Designing an antibody Fv against a Ruminiclostridium carrier domain-containing protein

The target is a carrier domain-containing protein from Ruminiclostridium: MNEEIFQRLQKIFFTRFNIDFKSKSTMDYEKHLLGEDWGLKPRDLLVLFIDIESQFGISISEKEIERGNFSSINNLVRIISTETACKIGCGMR

The starting Fv, with its heavy chain (HC) and light chain (LC) each numbered sequentially: VH: EVQLLESGGGLVQPGGSLRLSCAASGFNFGSSLMSWVRQAPGKGLELVSDILELGRRVATYYSDSVKDRFTISRDDSKNTLYLQMNSLRAEDTAVYYCTVQQQSYLDYWGQGTLVTVSS VL: DIQLTQSPSSLSASVGDRVTITCRASQSLNDNIGISLHWYQQKPGKAPKLLIYRVSNLASGVPSRFSGSGSGTDFTLTISSLQPEDFATYYCQHDGTGDLTFGGGTKVEIK

Predicted structure:
Amino acid sequence: MNEEIFQRLQKIFFTRFNIDFKSKSTMDYEKHLLGEDWGLKPRDLLVLFIDIESQFGISISEKEIERGNFSSINNLVRIISTETACKIGCGMR
Amino acid sequence: EVQLLESGGGLVQPGGSLRLSCAASGFNFGSSLMSWVRQAPGKGLELVSDILELGRRVATYYSDSVKDRFTISRDDSKNTLYLQMNSLRAEDTAVYYCTVQQQSYLDYWGQGTLVTVSS
Amino acid sequence: DIQLTQSPSSLSASVGDRVTITCRASQSLNDNIGISLHWYQQKPGKAPKLLIYRVSNLASGVPSRFSGSGSGTDFTLTISSLQPEDFATYYCQHDGTGDLTFGGGTKVEIK
């Protein structure tokens, strides 16, 4: 897991949702954000999506959303890492 | 172009039920946050309920004023959002707007449907 | 819980006037991510229409006479030269932490 991305997600979750990752285990990072362990509401996911695009300067593909991959901390780290790498590599064509 | 058309409003007695519909087009229905927002006559705006589908999971939210009485649902095959309203009270009298948020704010609104709860 | 208080609740103005509407939050909305405070216009019998998003950004198709500003707890919507079509009710709205909330509205009337 990319540690820098993880640390920035921790800040977003604390700032927006008052959720401290210190109360979580590594097993929780695979659990769905809408599940009881994270307890996010539908509107919280919209806010999170917008914050991630803004904070990381990326555009999350509609396919990731349609496939249901905007779902867990580990999936968010993967999506952000992929989109950040594509932004650098795609620009080199 | 995004289009939202509400229907199903009307006059109903206290304790009665109504089902509101919102026919939607011009956007990806299955991945959008959809909401019902209401406005009592001469009053401000109030969020009633949200629904979001991500993959196979559906998440809903209800304001405290309607929780356990109202049910939000969607039918993706018909691109239609529903609000089932049970145990209606006088304070539920309002214009009900269907809304869609794809990025951040409430930038798409239907024209509204009036619900009047009166003896 | 964040509450939004608009002032004035109503005002009377003439075409060409400069109009300023205030929205005050019950606590600071500043954060390191951004301020999710928005402005809507509603004409009688119509649905609200987005004017300004994230404090100061004009929505598509909104005339440049509309502007927004503010930080902390105090936010303003300004109409630099009021036009006949601008007589309406204006709402601020916040959707950051907690529930989505609206201000009580400010009705702008013909003097």

Every structure and binding effect described here is a computational prediction, not a measurement.

Variant 1. One change is made to the starting design, our first incumbent: HC N28D. The predicted outcome for binding is essentially no change. Asn28, in CDR-H1, hydrogen bonds to the target's Glu66, while Asp28 makes no lasting contact, as might be expected of one acid facing another. Elsewhere, the backbone of LC Gly98 picks up a hydrogen bond to the target's Asp44. The Glu66 bond seems dispensable, and the incumbent stays.

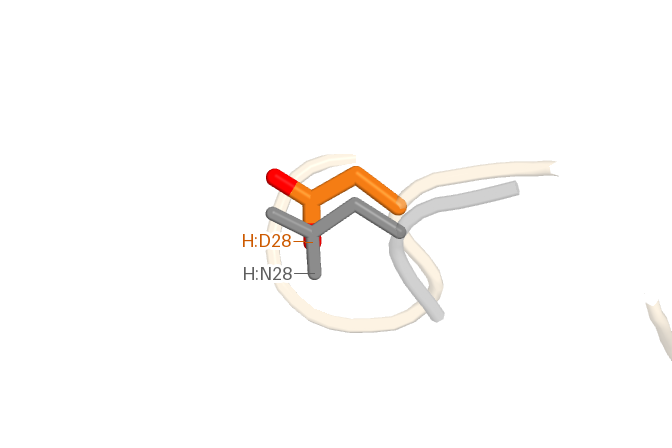
HC N28D with the old binder laid onto the new pose, the old side chain gray and the new one orange; target residues, blue in these close-ups, are too distant to appear. Here and below, any dashes link polar atoms that lie close in one sampled model; the text counts only contacts that most of the models share.

Variant 2. If HC N28R, L52E and L54T were made together, predicted binding would be severely compromised. In the incumbent, CDR-H2 lays Leu52 against the target's Pro42 and Leu45, with Leu54 also on Leu45. The variant cannot be placed reliably on the target, so its own contacts are unknown. Putting a charge and a hydroxyl on this greasy patch is a plausible cause, though Asn28 changes too.

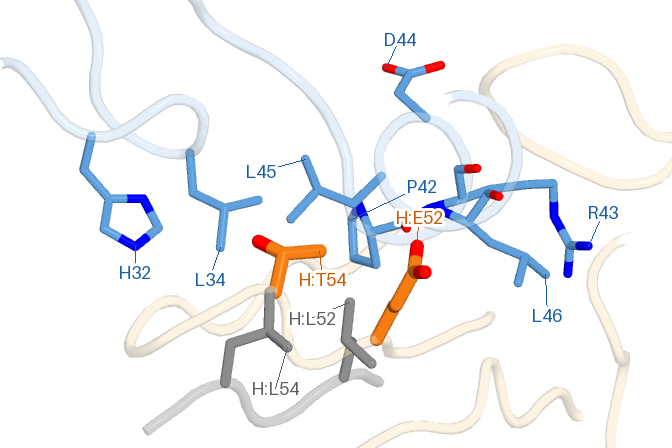
HC L52E and L54T laid onto the incumbent's pose, near target Leu34, Pro42 and Leu45.

Variant 3. HC A59L weakens predicted binding. Ala59, in CDR-H2, rests its methyl group against the target's Leu34 and Pro42. Leucine keeps the hydrophobic character, yet the modelled complex becomes uncertain. The likely problem is size, with a spot that suits a methyl having little room for a branched chain.

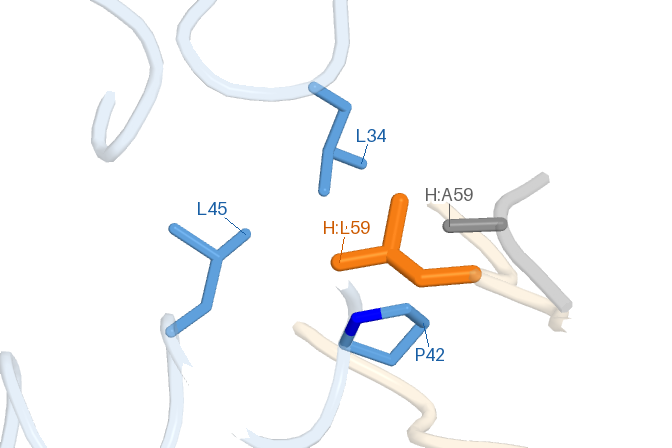
HC A59L beside target Leu34, Pro42 and Leu45.

Variant 4. The HC N28G, D50F and L54E variant is expected to lose much of its affinity for the target. It gives up the hydrogen bond from Asn28 to the target's Glu66, the salt bridge from Asp50 to Arg43, and the nonpolar contact of Leu54 with Leu45. No dependable pose emerges. Phenylalanine cannot balance an arginine's charge and glutamate is a poor neighbor for leucine, so either could be responsible.

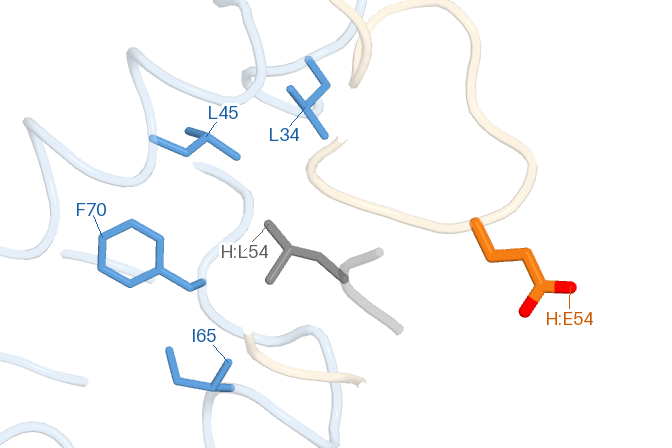
HC L54E laid onto the incumbent's pose, among target Leu34, Leu45, Ile65 and Phe70.

Variant 5. A single change is made in CDR-H1: HC L33Q. The predicted outcome is a steep decline in binding. Leu33 nestles against Pro42, Arg43 and Leu46 at the start of a target helix. Glutamine is roughly as large but polar, and with it the binding mode is unresolved. This suggests that the spot needs a hydrophobic side chain.

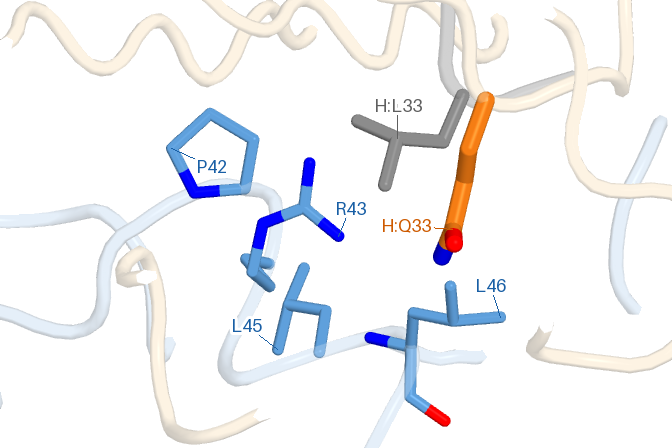
HC L33Q laid onto the incumbent's pose, facing target Pro42, Arg43 and Leu46.

Variant 6. If HC D50W, HC Q101V and LC G34Q were combined, modelled binding would be badly compromised. The incumbent holds the target's Arg43 with a salt bridge from Asp50 and a hydrogen bond from Gln101, which also touches Leu46. Neither tryptophan nor valine can act as that kind of partner. Gly34, in CDR-L1, bonds to the target's Arg16 through its backbone, and a side chain might crowd that approach. With no trustworthy pose, these effects cannot be separated.

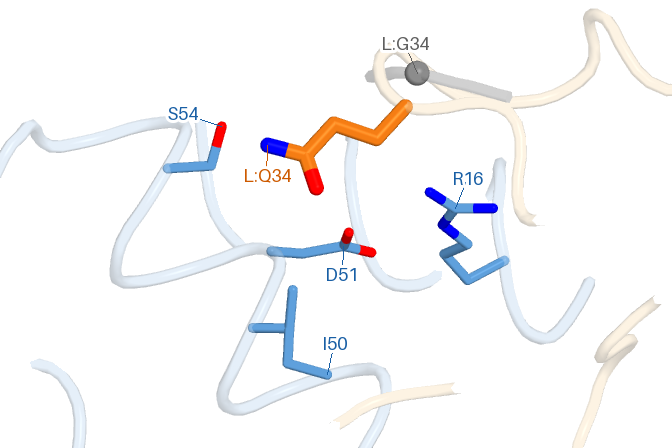
LC G34Q laid onto the incumbent's pose, near target Arg16, Ile50 and Asp51.

Variant 7. HC D50Q with LC S36W and L100W sharply weakens predicted binding. Asp50 and Leu100 both meet the target's Arg43, one by charge and the other by packing, while Ser36 only grazes Arg16. The variant's position on the target is uncertain. Glutamine can still hydrogen bond but has no charge, and the tryptophans add considerable bulk, so lost attraction and crowding are both possible.

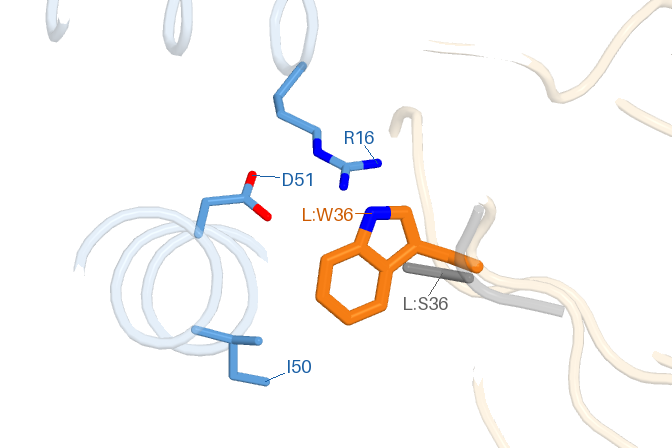
LC S36W laid onto the incumbent's pose, beside target Arg16, Ile50 and Asp51.

Variant 8. The variant carrying HC L33F, HC S35N and LC D31G is predicted to lose a great deal of affinity. Leu33 and Ser35 both contact the target's Arg43, the serine by a hydrogen bond, and their larger replacements may not fit around it. Glycine also removes the side chain with which Asp31 touches the target's Thr15 and pairs with Arg16. The model settles on no clear arrangement.

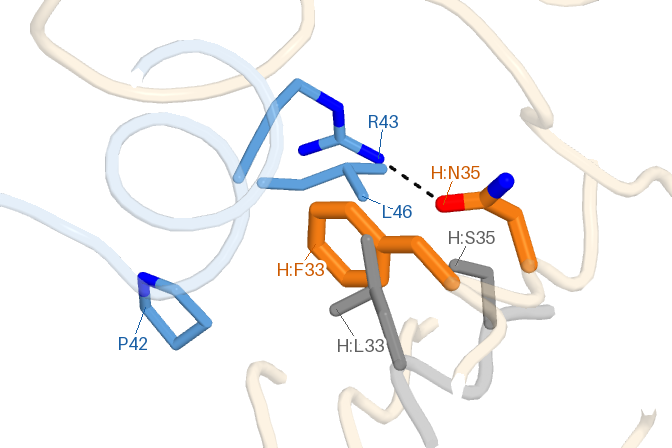
HC L33F and S35N near target Pro42, Arg43 and Leu46.

Variant 9. The change here is HC A59R. The computed outcome is a large decline in binding. A long, charged side chain replaces the methyl that sits against the target's Leu34 and Pro42, and the pose is no longer credible. Leucine already fares poorly here and arginine fares worse, consistent with a site that is both tight and nonpolar.

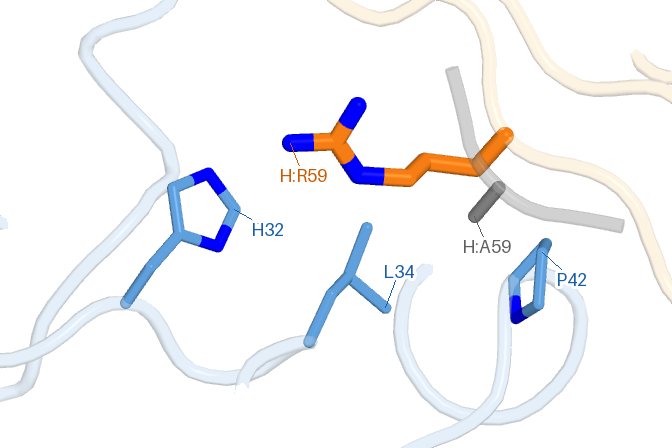
HC A59R beside target His32, Leu34 and Pro42.

Variant 10. If HC S35Q, HC A59L and LC G34D were made, predicted binding would be greatly compromised. The incumbent has small residues at all three positions: Ser35 bonds to the target's Arg43, Ala59 meets Leu34 and Pro42, and Gly34 bonds to Arg16. The variant yields no reliable complex. Since the drop exceeds that of A59L alone, at least one of the other enlargements probably adds to the cost.

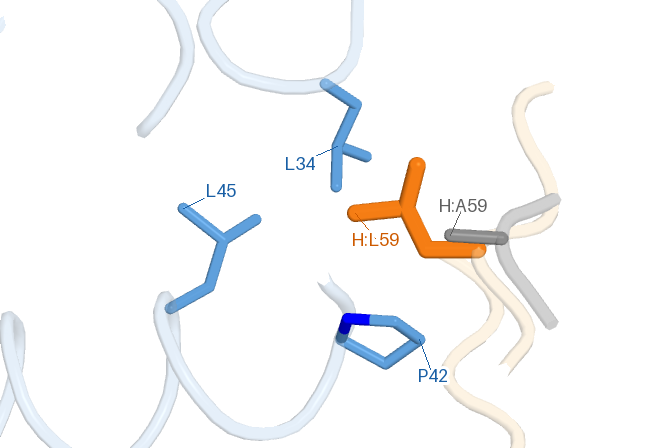
HC A59L laid onto the incumbent's pose, next to target Leu34, Pro42 and Leu45.

Variant 11. HC L52G weakens binding in the prediction. Leu52 covers the target's Pro42 and Leu45, and glycine has no side chain to cover them with. It may also make CDR-H2 floppier. The new pose is too uncertain to read, but this lone change indicates that the leucine contributes.

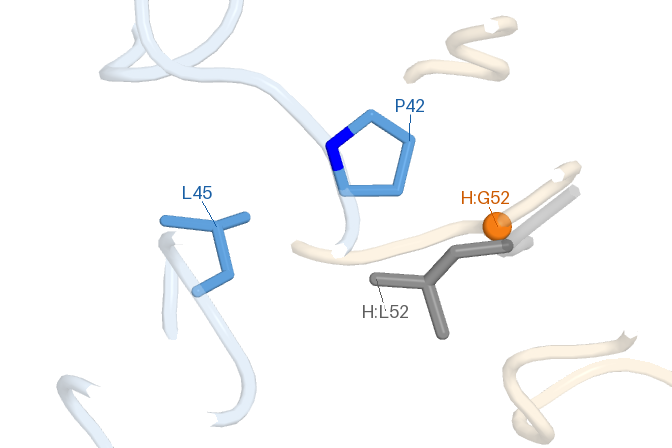
HC L52G opposite target Pro42 and Leu45.

Variant 12. The HC L52Y, HC S104N and LC I33M variant is expected to lose affinity. In the incumbent, Leu52 lies on the target's Pro42 and Leu45, Ser104 touches Ile50, and Ile33 tucks among Ile12, Thr15, Arg16, Asp51 and Gln55. Tyrosine and asparagine are bulkier than what they replace, and methionine is more flexible. Shape may be the issue, but the variant's contacts cannot be established.

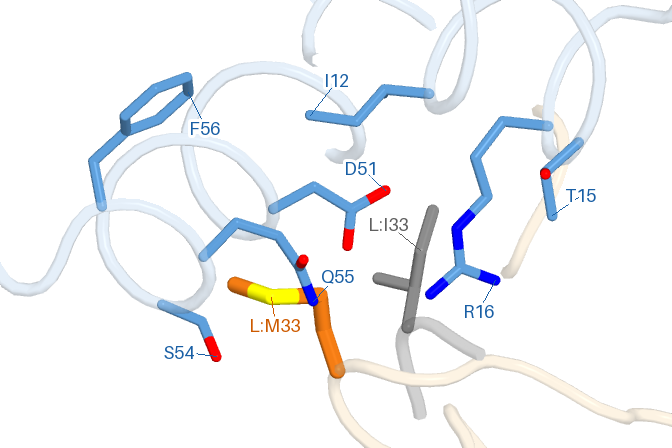
LC I33M laid onto the incumbent's pose, among target Ile12, Thr15, Arg16, Asp51 and Gln55.

Variant 13. Three changes are made: HC L33R, LC G96R and LC T97I. The predicted outcome is a major decline in binding, with no convincing pose. In CDR-L3, Gly96 only brushes the target's Arg16, and Thr97 skims Thr15, Arg16 and Phe17. Leu33 is much more engaged, and arginine there would bring a positive charge up against the target's Arg43. Given L33Q, that change is the leading suspect, so we learn little about the LC pair.

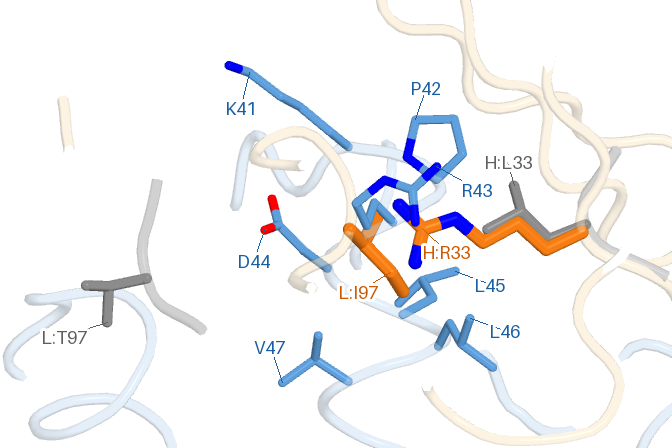
HC L33R and LC T97I laid onto the incumbent's pose, near target Pro42, Arg43, Asp44 and Leu46.

Variant 14. If HC L33G were made by itself, computed binding would be heavily compromised. The side chain that fits against the target's Pro42, Arg43 and Leu46 disappears, and so does any well-defined pose. Glycine adds neither bulk nor a polar side chain, so the leucine's own packing appears to be what matters.

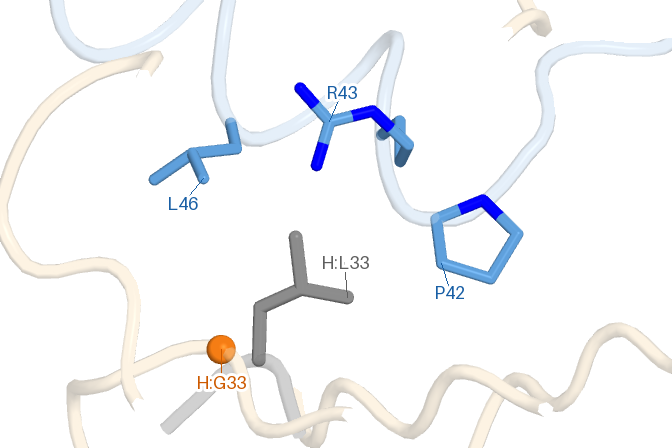
HC L33G opposite target Pro42, Arg43 and Leu46.

Variant 15. HC L52A with LC D31H and G34S weakens predicted binding. Alanine offers less surface than Leu52 to the target's Pro42 and Leu45. Histidine gives up Asp31's charge pairing with the target's Arg16, and serine adds a side chain where Gly34 bonds to that same arginine. The pose is doubtful, but the decline resembles that of L52G, so trimming Leu52 could be enough to explain it.

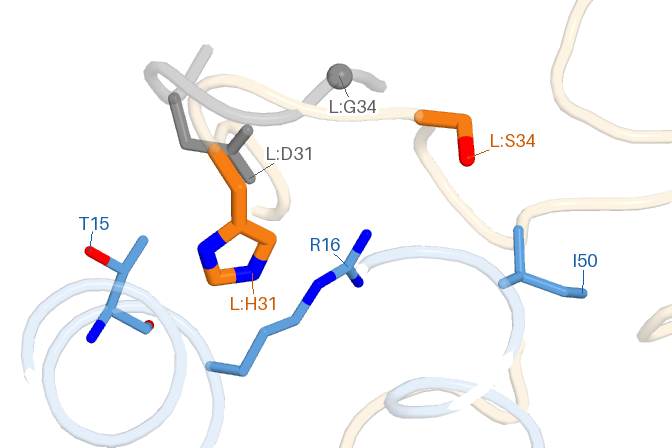
LC D31H and G34S near target Thr15, Arg16 and Ile50.

Variant 16. The LC T97R variant is predicted to gain substantial affinity for the target. Thr97 makes only glancing contact with the target's Thr15, Arg16 and Phe17. Arg97 hydrogen bonds to the backbone of Phe17 and lies against Phe17 and Ile19. Arginine seems suited to the spot because its long stem can pack while its tip donates hydrogen bonds. Nearby, LC Asp99 loses its salt bridge to the target's Lys41, and LC Gly98 gains the backbone bond to Asp44 also seen in variant 1. That bond comes with no benefit there, which points to the arginine's own contacts. This variant becomes the incumbent.

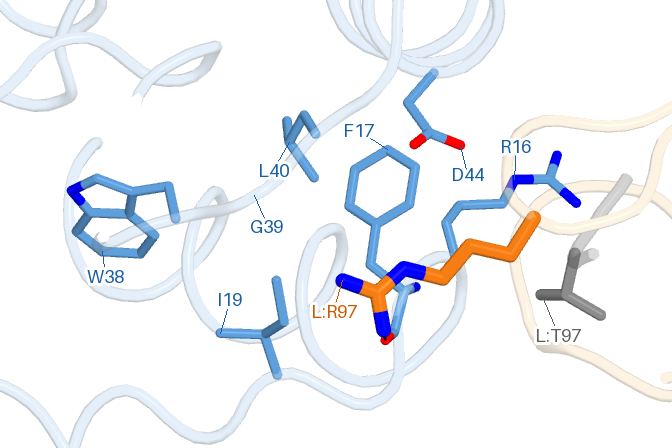
LC T97R among target Arg16, Phe17, Ile19 and Asp44.

Variant 17. Three changes are made on top of LC T97R: HC S31L, HC Q103G and LC D31N. The predicted outcome for binding is an improvement. HC Ser31 hydrogen bonds to the target's Glu62, whereas Leu31 settles against Leu46, Phe49 and Ile65. Gln103 gives up its contact with Phe49, and the glycine merely skims Leu46 and Ile50. LC Asn31 keeps the Thr15 contact but not the salt bridge to Arg16, and HC Arg57 loses a hydrogen bond to the target's His32. Burying a hydrophobic patch may outweigh these losses, perhaps with the glycine making room, but no change is tested alone. All three carry into the new incumbent.

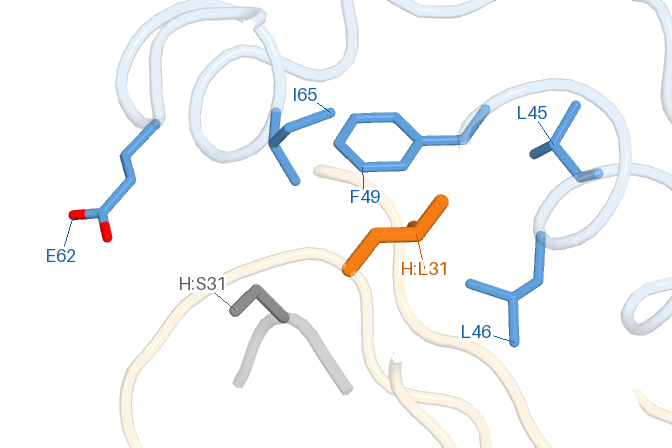
HC S31L beside target Leu46, Phe49, Glu62 and Ile65.

Variant 18. If HC G30L, L33I and Q102R were added, predicted binding would be compromised. Gly30 hardly reaches the target's Ile65, while Leu30 contacts Glu62, Ile65 and Glu66. Ile33 keeps Arg43 and Leu46 but loses Pro42, and Arg102, like the glutamine, only grazes Leu46 and Ile50. The HC also shifts its hold: Asn28 bonds to Glu62 and Arg56 meets Arg67, but Leu31 leaves Leu46, and Leu54 trades Ile65 and Gly68 for Leu45. The new contacts at the edge apparently fail to repay the lost central packing, and the incumbent stays.

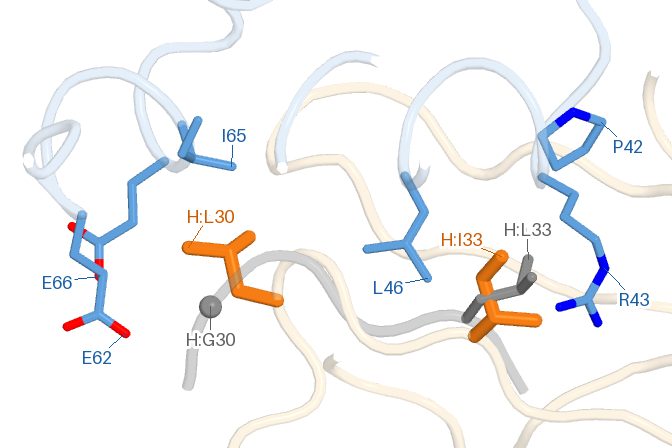
HC G30L and L33I with target Pro42, Arg43, Leu46, Glu62, Ile65 and Glu66.

The best design overall is variant 17, which carries HC S31L, HC Q103G, LC D31N and LC T97R. It has a confidently modelled interface and is predicted to bind far better than the start.

Its sequence is: VH: EVQLLESGGGLVQPGGSLRLSCAASGFNFGLSLMSWVRQAPGKGLELVSDILELGRRVATYYSDSVKDRFTISRDDSKNTLYLQMNSLRAEDTAVYYCTVQQGSYLDYWGQGTLVTVSS VL: DIQLTQSPSSLSASVGDRVTITCRASQSLNNNIGISLHWYQQKPGKAPKLLIYRVSNLASGVPSRFSGSGSGTDFTLTISSLQPEDFATYYCQHDGRGDLTFGGGTKVEIK

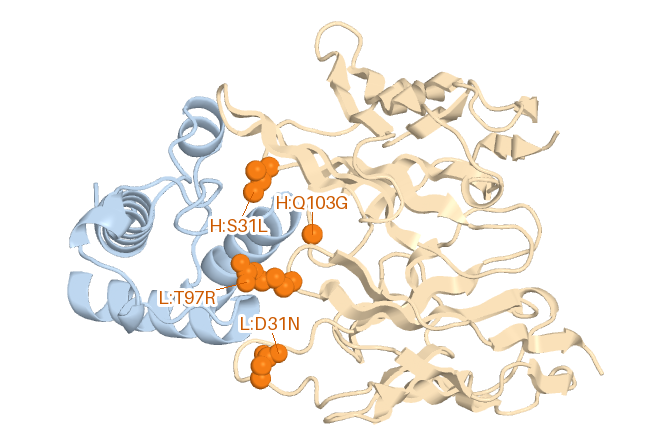
The whole final complex, with the target pale blue, the binder pale orange and the side chains that differ from the start as orange spheres.

The predictions favor a binder that covers the target's hydrophobic surface with closely fitting aliphatic side chains. HC Leu33 belongs against Pro42, Arg43 and Leu46, HC Leu52 against Pro42 and Leu45, and a small HC Ala59 against Leu34 and Pro42. The best design extends that cover with HC Leu31 on Leu46, Phe49 and Ile65, and HC Leu54 on Ile65, Gly68 and Phe70.

They also favor keeping the partners of the target's Arg43: an acid at HC 50, hydrogen bonds from HC Ser35 and Gln101, and packing from LC Leu100. The evidence is less direct here, as these positions only change in combinations. The same caveat applies to LC Ile33, Gly34 and Ser36 around the target's Arg16.

The clearest predicted gain comes from arginine at LC 97, a position that otherwise hardly engages the target. In the final model it bonds to the backbone of Phe17, rests against that residue and forms a salt bridge with Asp44.

The predictions disfavor polar replacements at HC 33, stripping the side chain from HC 33 or 52, and enlarging HC 59. Polar contacts to the target's Glu62, Glu66 and His32 look negotiable, and extra contact at the rim appears not to be worth loosening the hold on Pro42 and Leu46.